Designing a minibinder against the DASH complex subunit DAD4

The binder covered a long helical face of DAD4, a DASH complex subunit from Mucoromycota. A stripe of leucine, isoleucine and valine ran along this face, bordered by asparagines and charged side chains. The 90-residue binder lay against it with three helices.

Target sequence: MENPYEKQHNALLSRIVTNVSKLNKSITDLNERLETLNKENDDVAAVAQMWGSYDNSVQIHLESTKSLSGPL

Starting binder: MVDERMAKLLDVKEEVMGSSYEENIKDLKEMIEVLKNSGVISSSIIERLEKALANAEKQHKKAKVTVKKQIKKMRAVREALAHSSSSSSS

Predicted starting complex, target first:
């Protein structure tokens, strides 16, 4: 069917197609992992920023009064 | 918590920034050029391979940007939390 020259080039083509497909799948999986981490980390960041703002406000109040009247 | 989230991001960063992706893309570009210059494979097949590889390269660059942004964000969150709780002795 194929001469040796065509067979050699078709083998190279098949290898390239396979490797490009594997590369695309690997990068797609990587971006899906990043998207999931991004969503989870955004939730953590929002909660942490809320705690940070709250804690800072409480600390400022305590220093202003020099007493622990109305702690959380 | 944040440290655990940071560790997961750093694991992904190491994978994303590893030279294997860039080397693989470079090697595939070179192999496609050899095939293209041979003239044996149809130009439509070569064009499809070039587009697929260009997309992979674009998505890899996007992943590099995304992971760097997330690490910077989580690092800032970690610093904010450390500052907020620094009044307690360790």
């Amino acid at each position: 069917m194929e001469n040796p020259y065509e067979k050699q080039h078709n083998a190279l083509l098949s290898r390239i197609v396979t490797n490009v497909s594997k590369l695309n799948k690997s990068i797609t999986d990587l971006n899906e992992r990043l998207e999931t981490l991004n969503k989870e980390n955004d939730d953590v960041a929002a909660v942490a920023q809320m705690w940070g703002s709250y804690d800072n406000s409480v600390q400022i109040h305590l220093e202003s009064t020099k007493s622990l009247s109305g702690p959380l | 918590m944040v440290d655990e989230r940071m560790a997961k991001l750093l694991d992904v960063k190491e994978e994303v920034m590893g030279s294997s992706y860039e080397e693989n893309i470079k090697d595939l570009k070179e192999m496609i050029e050899v095939l293209k210059n041979s003239g044996v494979i149809s130009s439509s097949i070569i064009e499809r391979l070039e587009k697929a590889l260009a997309n992979a390269e674009k998505q890899h660059k996007k992943a590099k940007v995304t992971v760097k942004k997330q690490i910077k964000k989580m690092r800032a969150v970690r610093e904010a939390l450390a500052h907020s709780s620094s009044s307690s002795s360790s």

All structures and binding changes here came from computational prediction rather than observation. Each variant was compared with the baseline, the best design up to that point. Substituted residues belong to the binder and their contact partners to the target. Substitutions came in threes, so individual explanations are inferences.

1. The first variant combined p.Leu9Lys, p.Leu35Gln and p.Ser85Val. Leu9 had rested on target Leu37, Leu35 had covered His9, Leu12 and Leu13, and Ser85 had grazed Asp55. The set was predicted to impair binding. Lys9 still met Leu37, but Gln35 touched only Ile16. Polar side chains probably suited these greasy patches poorly.

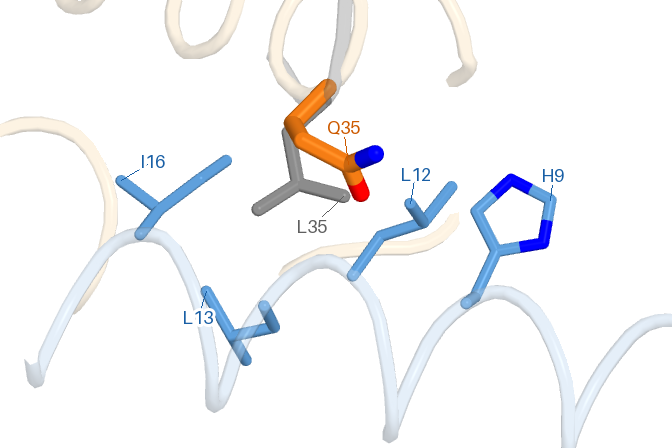
Binder p.Leu35Gln near target His9, Leu12, Leu13 and Ile16, with the old side chain gray, the new one orange and target residues blue. Throughout, dashed lines are the polar contacts of just the one model drawn; some don't hold up in repeat predictions, and the text doesn't count them.

2. Next came p.Arg5Gln, p.Glu15Phe and p.Asn24Thr. Arg5 had formed a salt bridge with target Glu40 and a hydrogen bond with Asn41, Glu15 had paired with Arg33, and Asn24 had brushed Leu23. The predicted effect was neutral. Gln5 hydrogen-bonded to Glu40 and Asn41, while binder Lys8 took up a salt bridge to Glu40, perhaps offsetting the two lost.

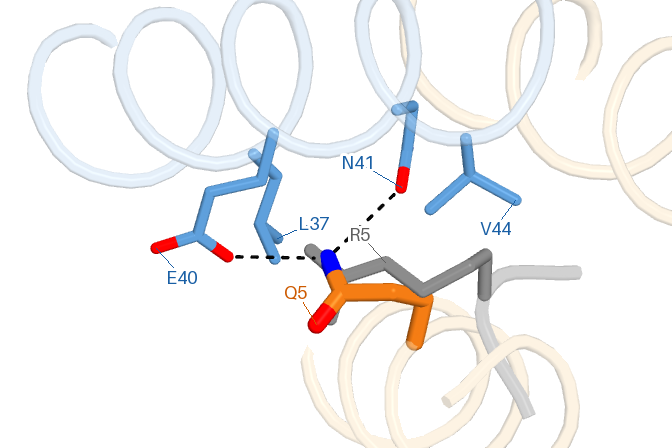
Binder p.Arg5Gln beside target Leu37, Glu40, Asn41 and Val44.

3. This variant carried p.Met31Val, p.Ala56Gln and p.Ala63Ser. Met31 had touched target Ile16, Ala56 had sat against Leu23, and Ala63 had skimmed Leu30, Asn31 and Leu34. The calculation strongly disfavored it. Gln56 and Ser63 made new hydrogen bonds, but those from the binder backbone to target Asn24 and Asn31 disappeared. The longer residue at 56 may have wedged the helices apart.

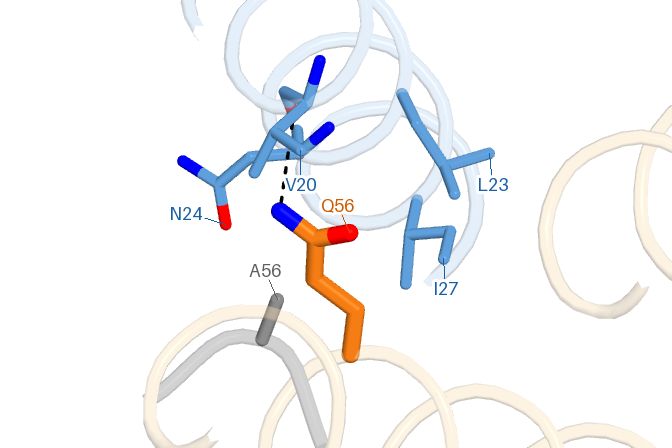
Binder p.Ala56Gln with target Val20, Leu23, Asn24 and Ile27.

4. With p.Val40Ile, p.Ile45Met and p.Ser85Ala, the residues replaced had contacted target Tyr5 and His9, Leu13, and (faintly) Asp55, respectively. Binding was computed to be essentially unchanged. Ile40 and Met45 kept the same partners, suggesting some freedom in hydrophobic shape there.

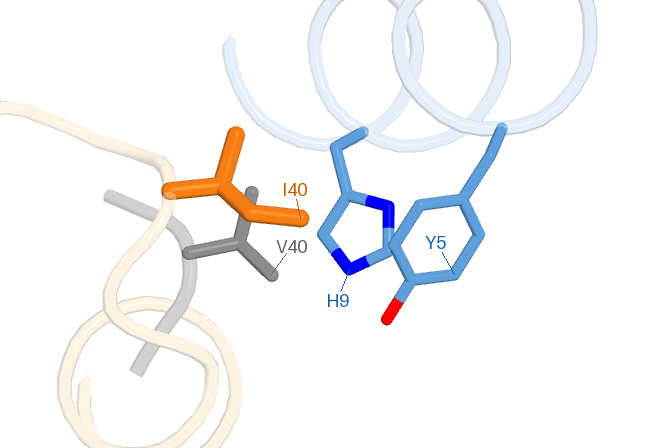
Binder p.Val40Ile next to target Tyr5 and His9.

5. The substitutions here were p.Val12Asn, p.Leu28Met and p.Leu53Phe. Val12 had leaned on target Leu34, Leu28 on Ile16, Asn19 and Val20, and Leu53 lightly on Val20 and Leu23. They were expected to hurt severely. The complex could not be modelled reliably, so contacts offered no explanation. Burying an amide at 12 or crowding a ring into 53 were possible causes.

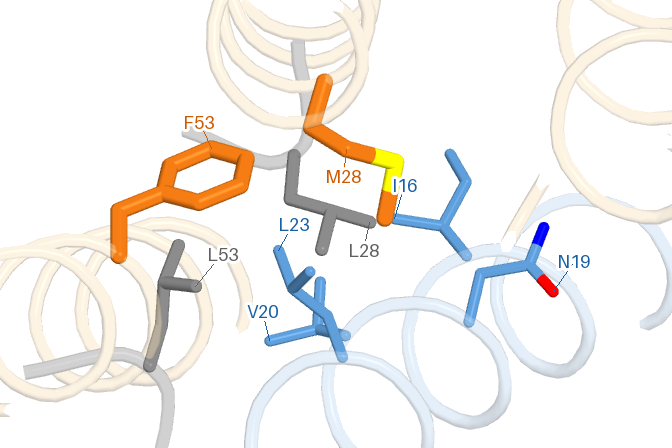
Binder p.Leu28Met and p.Leu53Phe with target Ile16, Asn19, Val20 and Leu23.

6. Another variant joined p.Lys8Val, p.Glu15Leu and p.Ala63Phe. Lys8 had lain along target Leu37, Glu15 had met Leu30 and Arg33, and Ala63 had only just reached the target. This was computed to be highly unfavorable. Leu15 lost contact, and Phe63 pressed on Leu30, Asn31 and Leu34 while binder Val12 left Leu34. Since variant 2 had tolerated losing Glu15, crowding by the ring seemed a likelier cause.

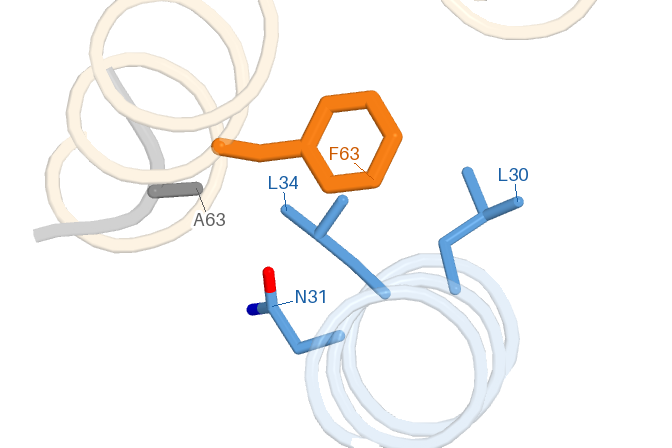
Binder p.Ala63Phe against target Leu30, Asn31 and Leu34.

7. Then p.Leu9Glu, p.Ile41Val and p.Ala56Leu replaced residues that had touched target Leu37, Leu13 and Leu23, respectively. The combination was predicted to be deleterious. Glu9 gained a hydrogen bond to Asn41, but Val41 no longer reached Leu13. Leu56 spread onto Asn24 and Ile27, and the same backbone bonds vanished as in variant 3, again suggesting too much bulk at 56.

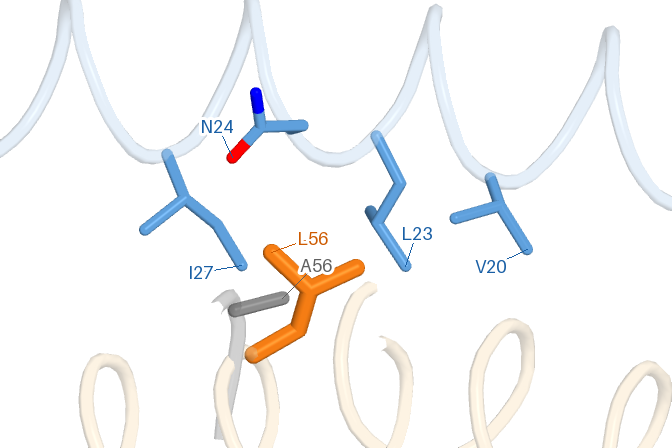
Binder p.Ala56Leu among target Val20, Leu23, Asn24 and Ile27.

8. In the set p.Ile32Trp, p.Met74Arg and p.Ser85Ala, Ile32 had contacted target Ile16, Met74 had lain on Asn41, and Ser85 was peripheral. The calculation disfavored these changes. Trp32 merely brushed Leu13 and Ile16, and Arg74 found no stable partner. Both larger residues apparently fitted less snugly.

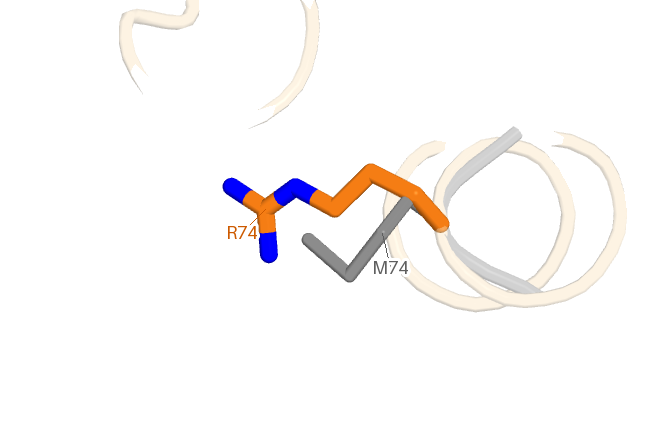
Binder p.Met74Arg, with the old binder laid onto the new pose and no target residue near enough to draw.

9. This time p.Arg5Gln came with p.Met31Gln and p.Glu33Lys. Arg5 had engaged target Glu40, Asn41 and Val44, Met31 had touched Ile16, and Glu33 had no regular partner. The trio was predicted to improve binding, and all three entered the baseline. Gln5 hydrogen-bonded to Glu40 and Asn41, Gln31 retained Ile16, and binder Met74 gained Val44. Gln5 had also appeared in a neutral variant, so the other two may have contributed, though their contacts did not show how.

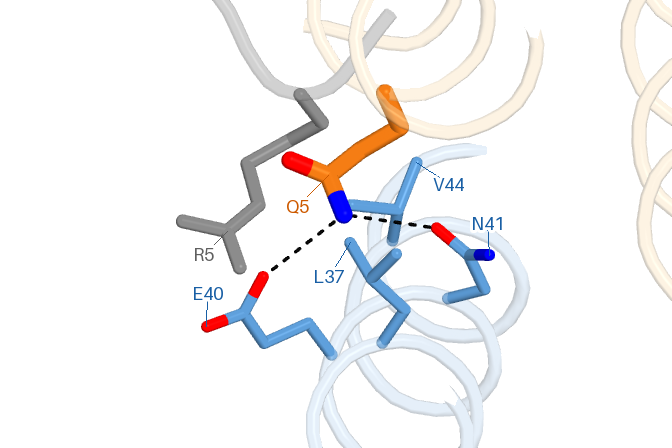
Binder p.Arg5Gln facing target Leu37, Glu40, Asn41 and Val44.

10. Onto that baseline went p.Leu49Phe, p.Ala52Arg and p.Ala63Gly. Leu49 had covered target Ile16 and Val17, Ala52 had grazed Val20 and Asn24, and Ala63 had grazed Asn31 and Leu34. They were expected to hurt. Phe49 shifted from Ile16 to Val20, and Arg52 hydrogen-bonded to Ser21. The ring may have been too large, and glycine may have loosened the helix.

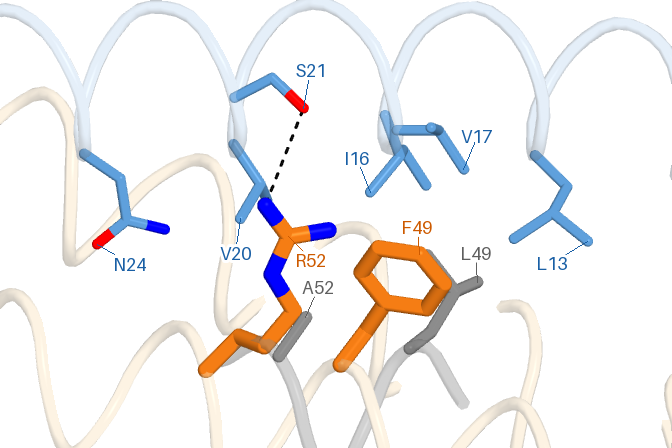
Binder p.Leu49Phe and p.Ala52Arg along target Leu13, Ile16, Val17, Val20, Ser21 and Asn24.

11. The next substitutions were p.Val2Gln, p.Gln5Arg and p.Leu81Phe. Val2 had skimmed target Val44, Gln5 had bonded to Glu40 and Asn41, and Leu81 had covered Ala48. The result was computed to be unfavorable. Gln2 settled on Val44 and Phe81 kept Ala48, but Arg5 made neither hydrogen bond, and binder Met74 lost Val44. Those losses plausibly accounted for the decline.

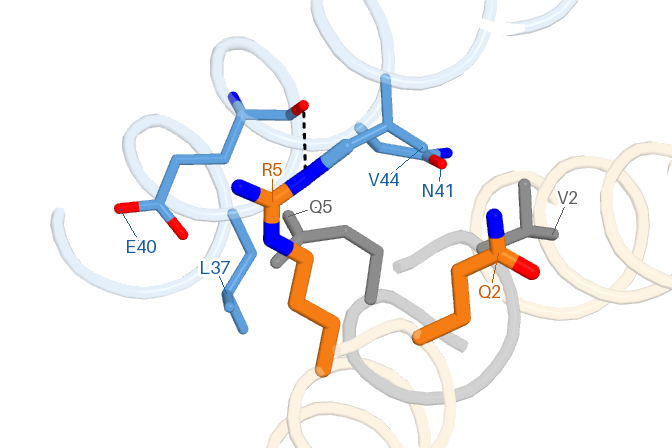
Binder p.Gln5Arg and p.Val2Gln near target Leu37, Glu40, Asn41 and Val44.

12. A further variant held p.Gln5Gly, p.Leu28Arg and p.Leu49Tyr. Besides the two hydrogen bonds of Gln5, this involved Leu28 and Leu49, which had both contacted target Ile16. Binding was predicted to be greatly impaired. Gly5 had no side chain to bond with, and neither Arg28 nor Tyr49 held Ile16, which probably weakened the hydrophobic center of the interface.

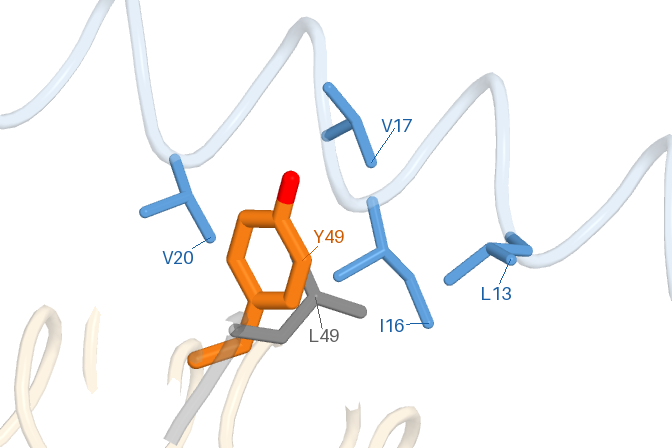
Binder p.Leu49Tyr beside target Leu13, Ile16, Val17 and Val20.

13. For p.Leu35Met, p.Ile41Leu and p.Val67Ala, the old Leu35 and Ile41 had shared target His9 and Leu13, and Val67 had touched Leu34. These were predicted to be deleterious. Met35 lost Leu13, Leu41 lost His9, and Ala67 scarcely reached Leu34. Even conservative swaps seemed able to loosen the packing.

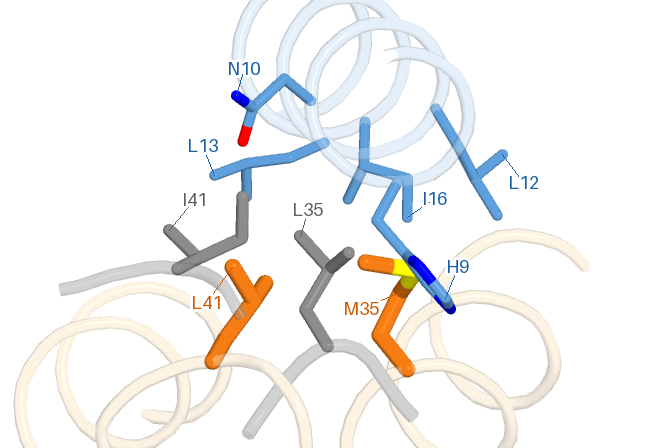
Binder p.Leu35Met and p.Ile41Leu with target His9, Asn10, Leu12, Leu13 and Ile16.

14. The group p.Glu23Asp, p.Asn24Ala and p.Gln59Asn followed. Glu23 had lacked a lasting partner, Asn24 had brushed target Leu23, and the backbone of Gln59 had bonded to Asn31. The calculation neither favored nor disfavored it. Asn59 kept that bond, as might be expected of a main-chain interaction.

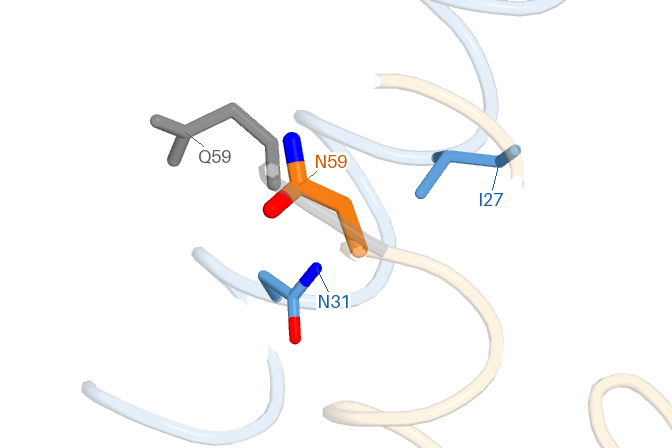
Binder p.Gln59Asn near target Ile27 and Asn31.

15. Here p.Val40Ala and p.Ile41Phe accompanied p.Ala52Met. Val40 had touched target Tyr5, Glu6 and His9, Ile41 had touched His9 and Leu13, and Ala52 had grazed Val20 and Asn24. Together they were predicted to be neutral. Ala40 kept only His9, whereas Phe41 added Asn10 and Met52 rested on Val20. Gains and losses may have cancelled.

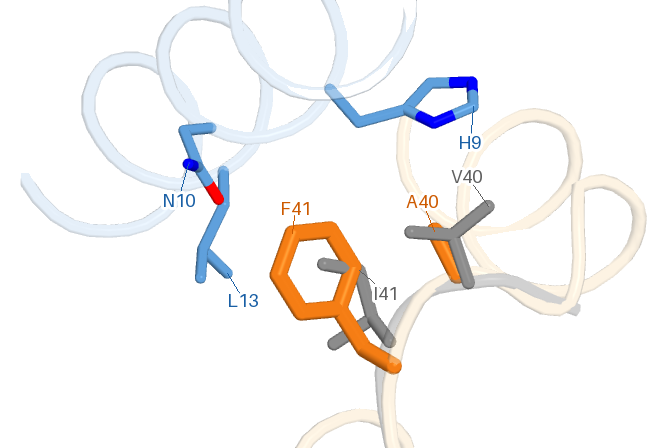
Binder p.Ile41Phe and p.Val40Ala by target His9, Asn10 and Leu13, with the old binder laid onto the new pose.

16. This variant introduced p.Leu49Val, p.Lys73Phe and p.Ser87Asn. Leu49 had sat on target Ile16 and Val17, Lys73 had formed a salt bridge with Asp42, and Ser87 had been free. The changes were expected to help, and all three joined the baseline. Phe73 lay on Asn41 and Ala45, where a ring could bury more surface than lysine. Val49 made only light contacts, but binder Ile25 and Leu53 now engaged Leu23 and Val20, perhaps because the helices sat closer.

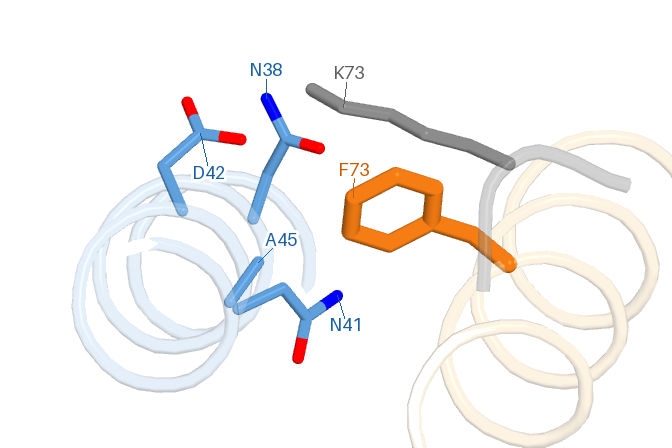
Binder p.Lys73Phe with target Asn38, Asn41, Asp42 and Ala45.

17. Next were p.Val12Trp, p.Val49Phe and p.Met74Tyr. Val12 had contacted target Leu34 and Leu37, Val49 had skimmed the stripe around Ile16, and Met74 had spanned Asn41 and Val44. The calculation heavily disfavored them. Trp12 and Phe49 gained contacts, but Tyr74 lost Asn41, binder Met1 and Val2 left Val44, and Gln5 released Glu40. The added bulk probably displaced the start of the first helix.

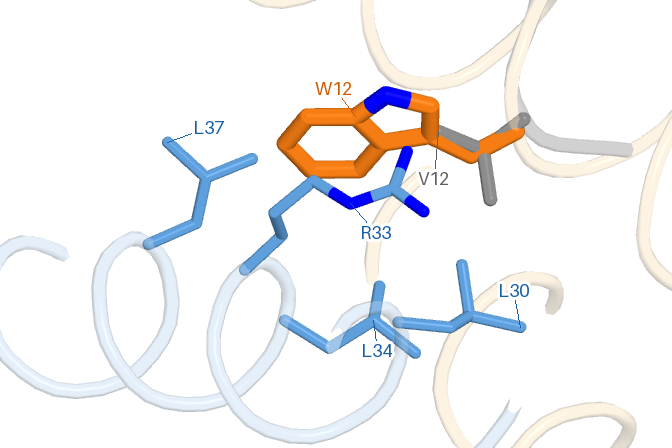
Binder p.Val12Trp against target Leu30, Arg33, Leu34 and Leu37.

18. In the variant with p.Leu28Met, p.Gln31Arg and p.Met74Arg, Leu28 and Gln31 had shared target Ile16, and Met74 had touched Asn41 and Val44. It was predicted to impair binding. Met28 and Arg31 kept their partners, but Arg74 and binder Gln5 both lost their hold on Asn41, and the binder's first two residues left Val44. As before, a larger residue at 74 seemed to disturb this cluster.

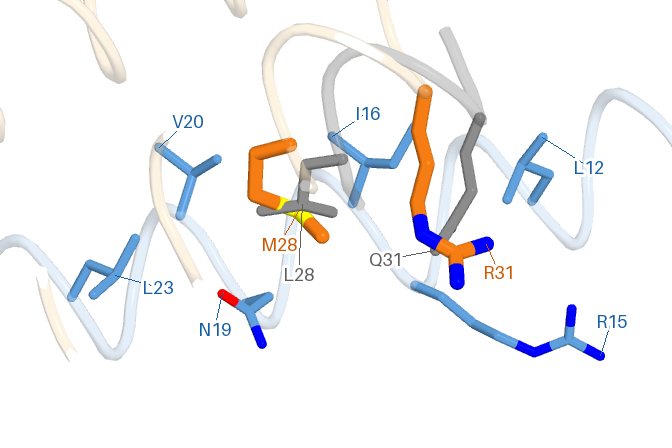
Binder p.Leu28Met and p.Gln31Arg with target Leu12, Arg15, Ile16, Asn19, Val20 and Leu23.

The best design was variant 16, carrying p.Arg5Gln, p.Met31Gln, p.Glu33Lys, p.Leu49Val, p.Lys73Phe and p.Ser87Asn. It was predicted to bind better than the starting design, with a confidently modelled interface.

Final binder: MVDEQMAKLLDVKEEVMGSSYEENIKDLKEQIKVLKNSGVISSSIIERVEKALANAEKQHKKAKVTVKKQIKFMRAVREALAHSSSNSSS

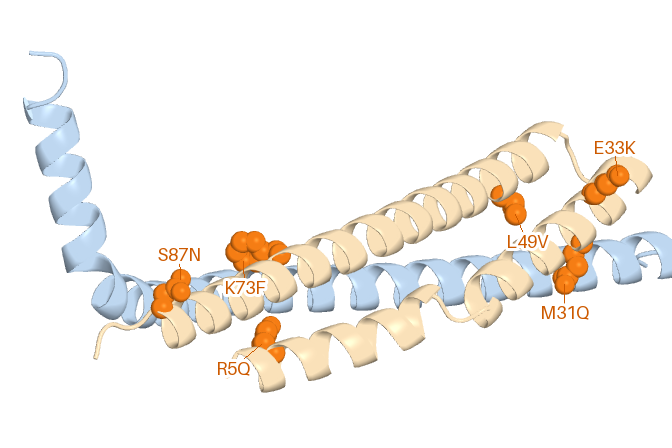
The final complex, with the target pale blue, the binder pale orange and side chains that differ from the start shown as orange spheres.

The predictions favored covering the target's hydrophobic stripe with modestly sized aliphatic side chains. Binder Leu35 and Ile41 served target His9 and Leu13, Leu28 and Ile32 served Ile16, and Leu9, Val12 and Val67 served Leu34 and Leu37. Binder Tyr21 covered Leu23, Ile27 and Leu30 between these patches. Around target Glu40 to Ala45, the preferred combination was hydrogen-bonding Gln5, flexible Met74 and aromatic Phe73. Small residues suited binder positions 49, 56 and 63, while 40, 45 and 59 tolerated modest changes.

With the caveat that no substitution was tested alone, the predictions argued against charged or polar residues at binder positions 9, 12, 28 and 35, rings at 12 and 49, enlargement at 56 and 63, and arginine or tyrosine at 74. They favored a close overall fit over extra contacts from any one large side chain.